# A minibinder against Celeribacter acetaldehyde dehydrogenase

The target is acetaldehyde dehydrogenase from Celeribacter.

Target sequence: MPLDRVTMTDAARALLAEIVAEYGPVMFVQSGGCCDGSSPMCFKEGDYMIGARDIKLGEVEGAPVWISESLFEIWKHSQMILDAGPGNGAGFSLDTGRGACFLSRARVFTDEEWAEFEPTEA

Starting binder sequence: SIPAILMRMFNELQALVRARDPAAFRARVEENRRFLESEVDRMSKDGSVDPDDLRQMKNFHEGFLNFAKRQEKVLEKKLQ

Modelled complex:
């Protein structure tokens, strides 16, 4: 069974469902210092141009989660947990101004979990 | 820095929505749009700019325009 690099809490599912109901399908982009440092940003699907060096970390509720190659070097040993909590969100993100915002939490993979990934990572 | 400038743009537009000031809102959107367009144009003509940086600046420009459209709808509802 492949290990998921990204998962989502029930709180984040609830926020995502509200946003999808209003805007349709979405995509996530993990920010590394753009508007909120490490905040995940939520865009309408197709509204953010993905580059050749961006990595699809996984999917949550059918929404792709993207991260830059350079930021992946920081995240690759951790599972990303998309959560939600009180906050104003980042300006670009569809969660802005809703009273709740998405959060990226990290859980370091165990040695056993890490071993499931190919050992020749760059 | 670009992150600080964008955050200022976002906060200013949201404040103008709360103030129910559509003329100031439109003027600030136009000012910010011009700034972002000029930065994309400048970077496009600079042969030393990393293509990924240019793509990212284009993403910021589009993100701002989409945010401004959403805030305009919020403002319209508040004015009804």
């Amino acid at each position: 069974m492949p290990l998921d690099r990204v998962t989502m809490t029930d709180a984040a599912r609830a926020l995502l469902a509200e946003i999808v109901a209003e805007y349709g399908p979405v995509m996530f982009v993990q920010s590394g210092g753009c508007c909120d440092g490490s905040s995940p940003m939520c865009f309408k699907e197709g509204d953010y141009m993905i580059g050749a060096r961006d990595i699809k970390l996984g999917e949550v509720e059918g929404a792709p989660v993207w991260i830059s190659e350079s930021l992946f070097e920081i995240w690759k040993h951790s599972q990303m947990i998309l959560d939600a909590g009180p906050g104003n969100g980042a300006g670009f993100s569809l969660d802005t101004g809703r009273g709740a915002c998405f959060l990226s939490r990290a859980r370091v993979f165990t040695d056993e979990e890490w071993a499931e990934f190919e050992p020749t990572e760059a | 820095s670009i992150p600080a400038i964008l955050m200022r743009m976002f906060n200013e537009l949201q404040a103008l929505v709360r103030a129910r000031d559509p003329a100031a809102f439109r003027a600030r959107v136009e000012e910010n749009r011009r700034f972002l367009e000029s930065e994309v144009d400048r970077m496009s003509k600079d042969g030393s700019v990393d293509p990924d940086d240019l793509r990212q600046m284009k993403n910021f420009h589009e993100g701002f325009l989409n945010f401004a459209k959403r805030q305009e709808k919020v403002l319209e509802k508040k004015l009804q």

Every structure and binding effect described here is predicted by computation, and nothing has been measured.

## 1. Pro3 to Met and Lys58 to Glu

The first mutant changes two binder residues. Pro3, in helix 1, has no lasting contact with the target, while Lys58, in helix 3, rests against the target's Met49.

The modelled interface deteriorates, so the starting sequence remains the working design. The mutant cannot be placed reliably on the target. Reversing the charge at position 58 may be unwelcome near the target's acidic Asp47 and Asp54, or losing proline may alter the start of helix 1, but the two effects cannot be separated.

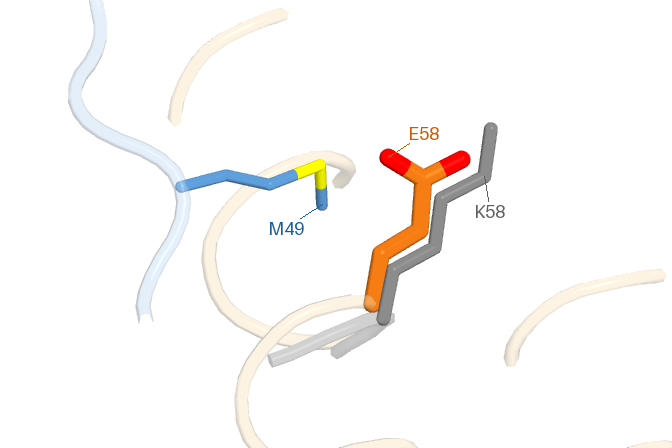
Lys58 to Glu beside the target's Met49, with the old side chain gray, the new one orange and target residues blue. These views use one predicted model apiece and draw its polar contacts as dashes; some don't hold up in repeat predictions, and the text doesn't count them.

## 2. Arg70 to Glu

The binder's Arg70, in helix 3, lies against the target's Tyr23 and Leu94 and hydrogen bonds to the backbone of its Phe92.

With glutamate here, the binder is predicted to bind far more weakly, and Arg70 stays. No dependable binding arrangement emerges. Glutamate is shorter, opposite in charge and unable to donate a hydrogen bond to a backbone carbonyl, and any of these differences could matter.

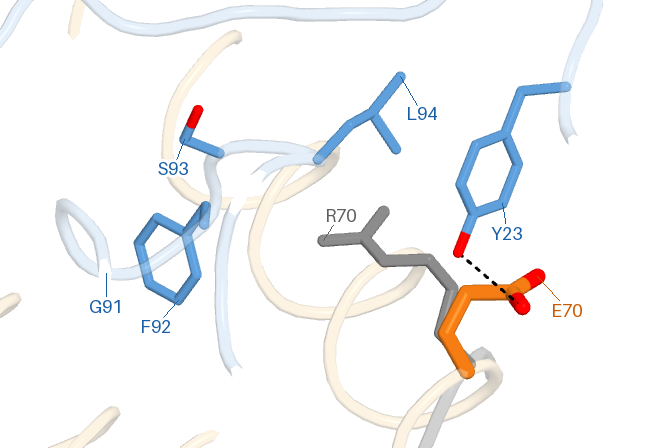
Arg70 to Glu, with the target's Tyr23, Phe92 and Leu94.

## 3. Phe60 to Trp and Phe67 to Ile

Two aromatic residues of binder helix 3 change together. Phe60 touches the target's Cys34 and Phe92, and Phe67 covers its Gly91.

The modelled interface deteriorates sharply, and neither edit is kept. The binder's position becomes too uncertain to assign contacts. Tryptophan might crowd the target, or isoleucine might cover the loop less well than a flat ring does; the pair does not tell us which.

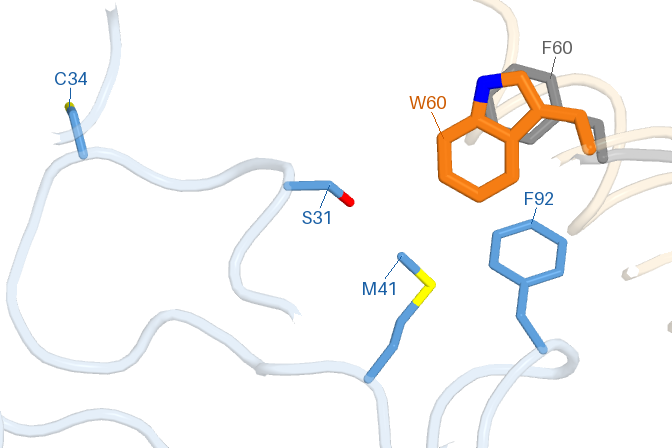
Phe60 to Trp among the target's Ser31, Cys34, Met41 and Phe92.

## 4. Arg70 to Ile

This edit puts a branched hydrophobic side chain in place of the binder arginine that meets the target's Tyr23, Leu94 and Phe92 backbone.

Predicted binding is much weaker, leaving the working design unchanged. The complex has no reliable geometry. Hydrophobicity alone apparently cannot replace arginine, which combines a long reach with a tip that donates hydrogen bonds.

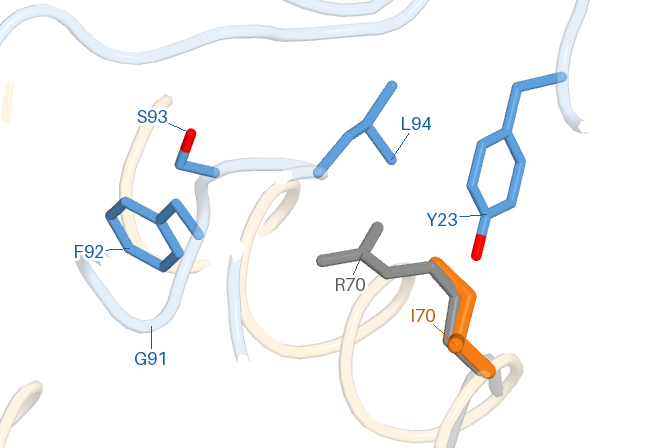
Arg70 to Ile, overlaid on the earlier design's pose, near the target's Tyr23, Phe92 and Leu94.

## 5. Phe60 to Val

The binder's Phe60, in contact with the target's Cys34 and Phe92, becomes the smaller valine.

The modelled interface improves, and Val60 enters the working design. Valine only grazes the target's Phe92, but the surrounding contacts rearrange. Binder Phe64 now meets that ring, binder Phe67 moves onto it from the target's Gly91, and binder Phe10 exchanges it for the target's Thr96. A plausible reading is that less bulk at position 60 lets the target's loop settle better against helix 3. The earlier tryptophan mutant fits this idea, although it carries a second edit.

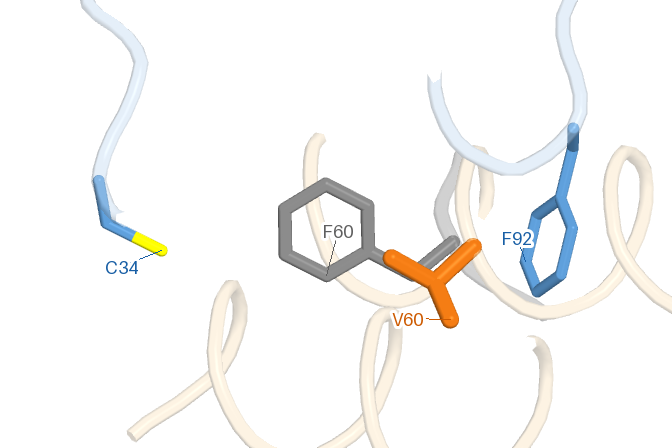
Phe60 to Val, with the target's Cys34 and Phe92.

## 6. Arg55 to His

Arg55, in binder helix 3, runs along the target's Met49, Ile50 and Gly51. It hydrogen bonds to the Met49 backbone and forms a salt bridge with the target's Asp54.

This mutant is predicted to bind more weakly and is set aside. Histidine keeps the packing and hydrogen bonds to Asp54 and to the backbones of Met49 and Gly51, but the salt bridge is gone. Elsewhere, binder Asp52 pairs with the target's Arg53, while binder Lys58 and Phe67 lose touch with the target's Met49 and Thr96, respectively. The extra hydrogen bonds of a mostly neutral histidine probably do not make up for arginine's charge and length.

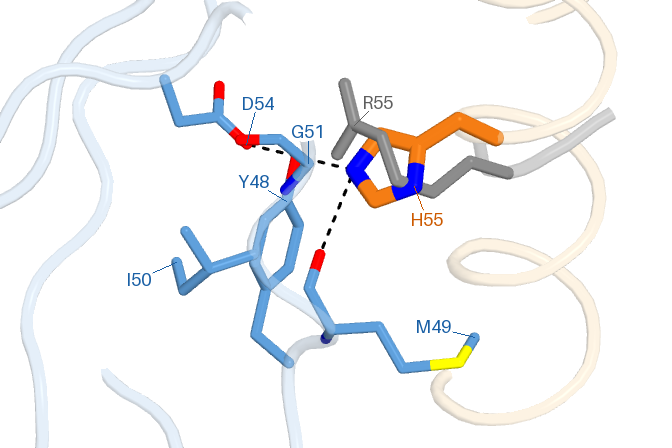
Arg55 to His alongside the target's Met49, Ile50, Gly51 and Asp54.

## 7. Asn59 to Phe

Asn59, a turn further along binder helix 3, sits against the target's Tyr48 and Met49 and hydrogen bonds to the Met49 backbone.

A large deterioration of the modelled interface follows, so asparagine is retained. The mutant finds no well-defined position on the target. Phenylalanine cannot make the side-chain hydrogen bond, and its ring is probably too large for a site so close to the target's backbone.

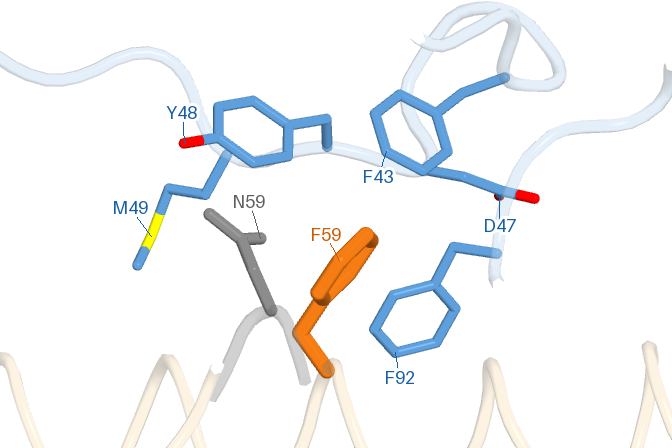
Asn59 to Phe near the target's Asp47, Tyr48 and Met49.

## 8. Phe10 to Ile and Arg70 to Ile

In the working design, Phe10 of helix 1 touches the target's Gly91 and Thr96. Binder Arg70 still meets the target's Tyr23 and Leu94 and now bonds to the backbones of both Phe92 and Ser93.

The double mutant is predicted to bind far more weakly, and both edits are dropped. Its contacts cannot be trusted. Ile70 alone is already very damaging in the starting design and could explain this result, so we learn little about Ile10.

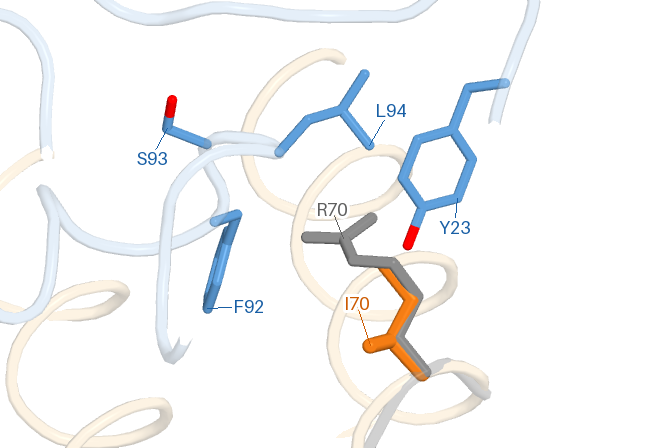
Arg70 to Ile, superimposed on the earlier design's pose, with the target's Tyr23, Phe92, Ser93 and Leu94.

## 9. Met7 to Phe and Lys58 to Ala

Met7, in binder helix 1, contacts the target's Cys35, and binder Lys58 lies against the target's Met49.

Here the modelled interface deteriorates greatly, and the working design stands. Phe7 makes no consistent target contact, and Ala58 hardly reaches Met49. Binder Asn66 loses its hydrogen bond to the target's Asp47, and binder Phe67 leaves the target's Thr96. New salt bridges from binder Asp50 and Asp52 to the target's Arg53 do not compensate. Lost packing on both helices is a likely cause, though each edit's share is unknown.

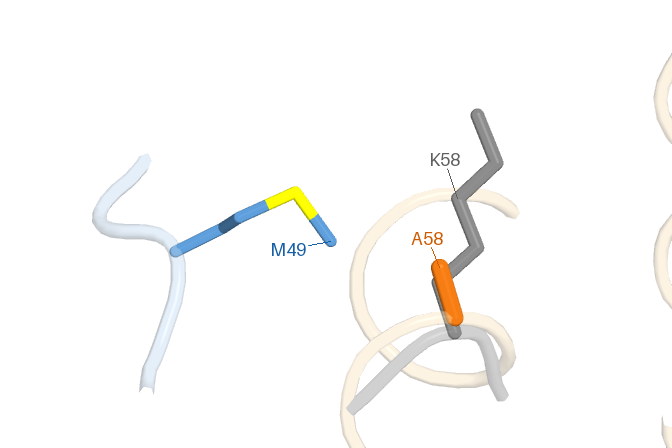
Lys58 to Ala next to the target's Met49.

## 10. Asp52 to Ser

Asp52, in binder helix 3, has no persistent target contact in the working design. Serine shortens it and removes its charge.

Predicted binding becomes far weaker, with no reliable placement of the binder, so Asp52 remains. The working design's contacts do not explain this. Since Asp52 pairs with the target's Arg53 in some other mutants, it may supply electrostatic attraction, or it may stabilize its own helix.

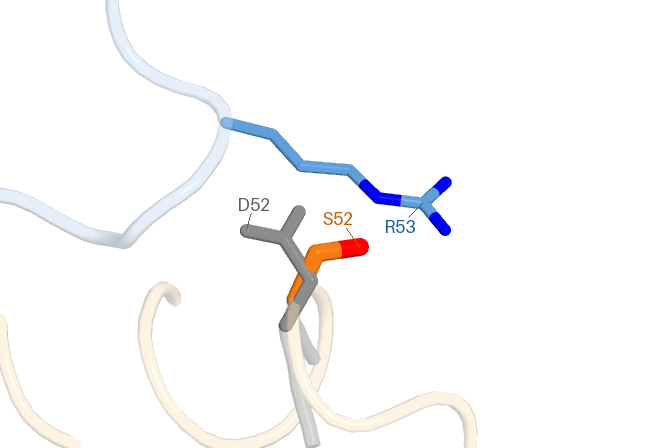
Asp52 to Ser, with the target's Arg53.

## 11. Arg55 to Met and Arg70 to Asn

Two binder arginines become neutral. Arg55 lies along the target's Met49 to Gly51 and pairs with Asp54, while Arg70 holds the target's Phe92 and Ser93 backbone beside Tyr23 and Leu94.

The modelled interface deteriorates severely, and both arginines stay. No trustworthy complex results. Methionine cannot form the salt bridge, and asparagine, though a hydrogen bond donor, is probably too short to do Arg70's work. Either loss could contribute.

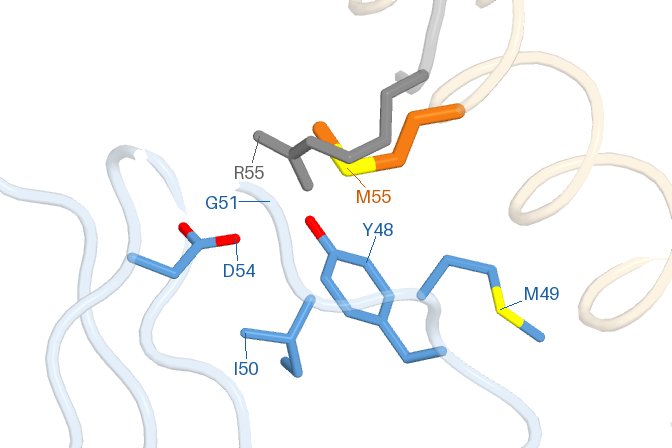
Arg55 to Met beside the target's Met49, Ile50, Gly51 and Asp54.

## 12. Leu6 to Ser

Leu6, in binder helix 1, leans on the target's Phe92. Its replacement is small and polar.

The mutant is predicted to bind more tightly, and Ser6 joins Val60 in the working design. Serine makes only glancing contact with Phe92, but binder Phe10 regains its contact with that ring, and binder Asp52 forms a salt bridge with the target's Arg53. As at position 60, removing a bulky hydrophobic group near Phe92 may let neighboring residues fit better.

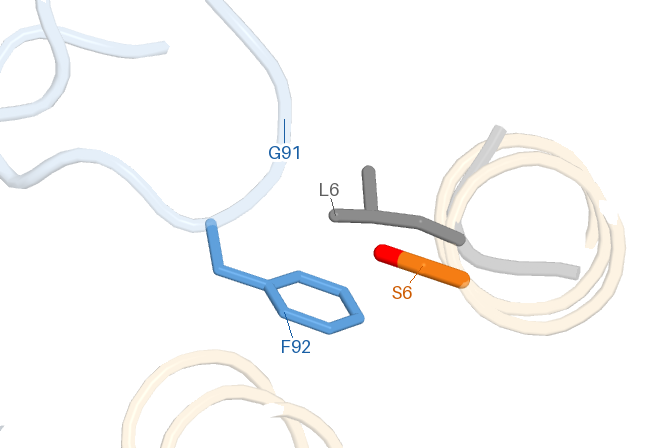
Leu6 to Ser by the target's Gly91 and Phe92.

## 13. Gly63 to Ile

Gly63, in binder helix 3, just brushes the target's Phe92. Isoleucine adds a branched side chain where there is none.

Much weaker binding is predicted, and glycine is kept. The binder no longer has a clear position on the target. The space over glycine probably lets the target approach helix 3 closely, so a residue with little contact can still matter through the room it leaves.

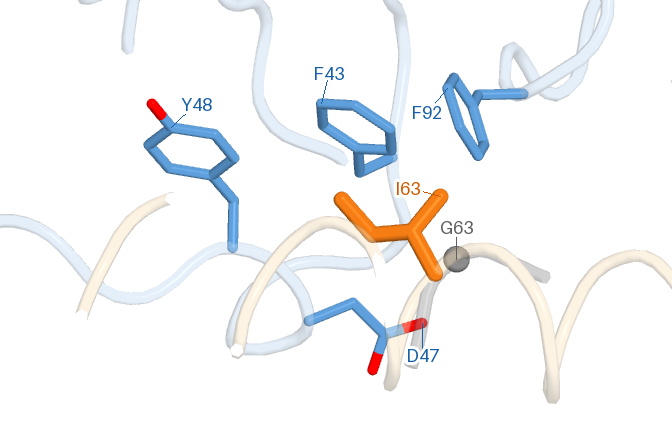
Gly63 to Ile amid the target's Phe43, Asp47, Tyr48 and Phe92.

## 14. Arg70 to Trp

A large aromatic side chain replaces binder Arg70, with its packing against the target's Tyr23 and Leu94 and its bonds to the Phe92 and Ser93 backbone.

The modelled interface deteriorates steeply, and the edit is rejected. New contacts cannot be assigned with confidence. Tryptophan has size and a hydrogen bond donor, but its rigid ring presumably cannot reproduce the geometry of arginine's flexible, charged side chain.

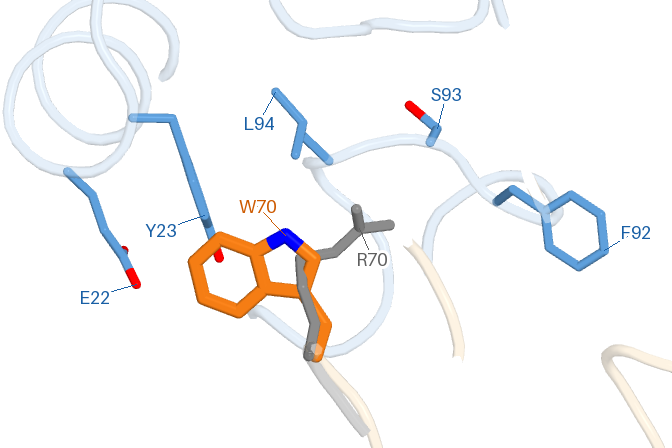
Arg70 to Trp, placed on the earlier design's pose, with the target's Glu22, Tyr23, Phe92, Ser93 and Leu94.

## 15. Ser6 to Glu and Phe10 to Lys

Opposite charges enter binder helix 1, one turn apart. Ser6 scarcely contacts the target's Phe92, whereas Phe10 lies against its Gly91, Phe92 and Thr96.

Together the edits improve the modelled interface, and both pass into the working design. Glu6 rests on Gly91 and Phe92. Lys10 keeps the packing partners of phenylalanine and adds a hydrogen bond to the target's Gly89 backbone. Binder Pro3 and Met9 now touch the target's Gly33 and Phe92, respectively, and binder Gln14 bonds to the target's Asn88, although binder Asn66 loses its bond to the target's Asp47.

Both new side chains offer a flexible hydrocarbon stem for packing, and their charged ends could stabilize the helix by attracting each other. Neither edit is tested alone, so the credit belongs to the pair.

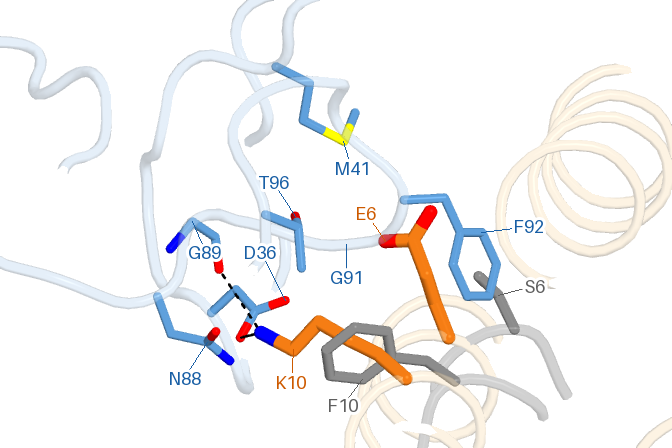
Ser6 to Glu and Phe10 to Lys, with the target's Asn88, Gly89, Gly91, Phe92 and Thr96.

## 16. Lys58 to Arg

Binder Lys58, resting on the target's Met49, is exchanged for another long, positive residue.

Predicted binding is essentially unchanged, and the working design keeps lysine. Arginine makes the same contact with Met49, which suggests that either side chain supplies what this position needs.

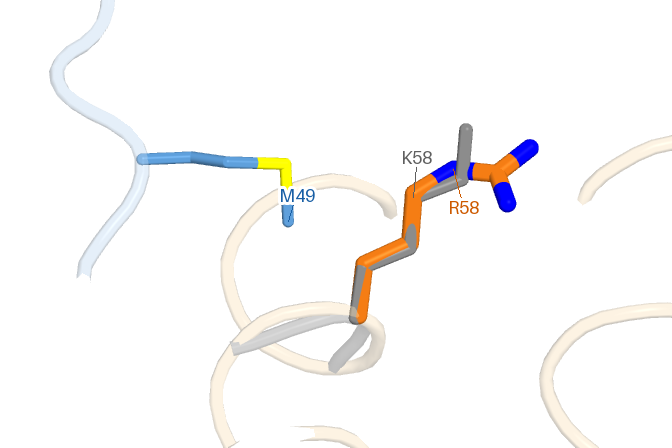
Lys58 to Arg against the target's Met49.

## 17. Met9 to Phe

Met9, in binder helix 1, touches the target's Phe92. The edit swaps its flexible chain for an aromatic ring.

The modelled interface holds about level, so Met9 stays. Phe9 also contacts Phe92, while binder Lys10 loses touch with that residue and binder Asn66 recovers its hydrogen bond to the target's Asp47. These changes may roughly cancel.

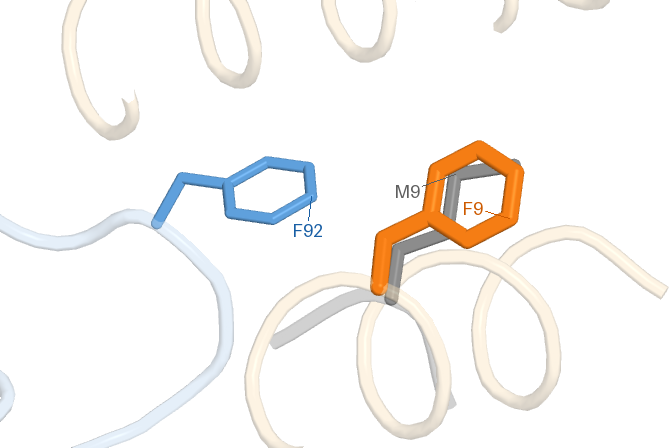
Met9 to Phe beside the target's Phe92.

## The best design and what the target wants

The best design overall is mutant 15, which differs from the start by Leu6 to Glu, Phe10 to Lys and Phe60 to Val. It is predicted to bind far more tightly than the starting design, and its interface is modelled with confidence.

Final binder sequence: SIPAIEMRMKNELQALVRARDPAAFRARVEENRRFLESEVDRMSKDGSVDPDDLRQMKNVHEGFLNFAKRQEKVLEKKLQ

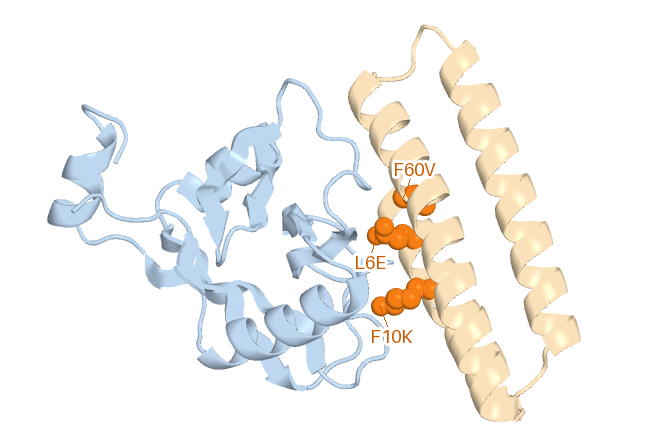
The whole final complex, with the target pale blue, the binder pale orange and the side chains that differ from the start as orange spheres.

The predictions favor a binder that surrounds the target's Phe92 without crowding it. Binder Met9, Phe64 and Phe67 provide hydrophobic contact, with phenylalanine serving about equally at position 9, while Val60 and Gly63 appear to leave room. On helix 1, Glu6 and Lys10 are favored as a pair, packing along the same target loop while Lys10 and Gln14 hydrogen bond to it. Binder position 70 calls for arginine, which reaches the loop's backbone while lying against the target's Tyr23 and Leu94.

Around the target's Met49, the predictions favor binder Arg55 for its salt bridge to the target's Asp54, a compact Asn59 for its backbone hydrogen bond, and lysine or arginine at position 58. Binder Asp52 is worth keeping despite its intermittent contact, and so, on less direct evidence, is Met7 against the target's Cys35.

They disfavor replacing either Arg55 or Arg70, putting bulky side chains at binder positions 59, 60 or 63, and trading Asp52 for serine. Against this target, modelled binding appears to depend more on a close fit and well-placed polar groups than on added hydrophobic bulk.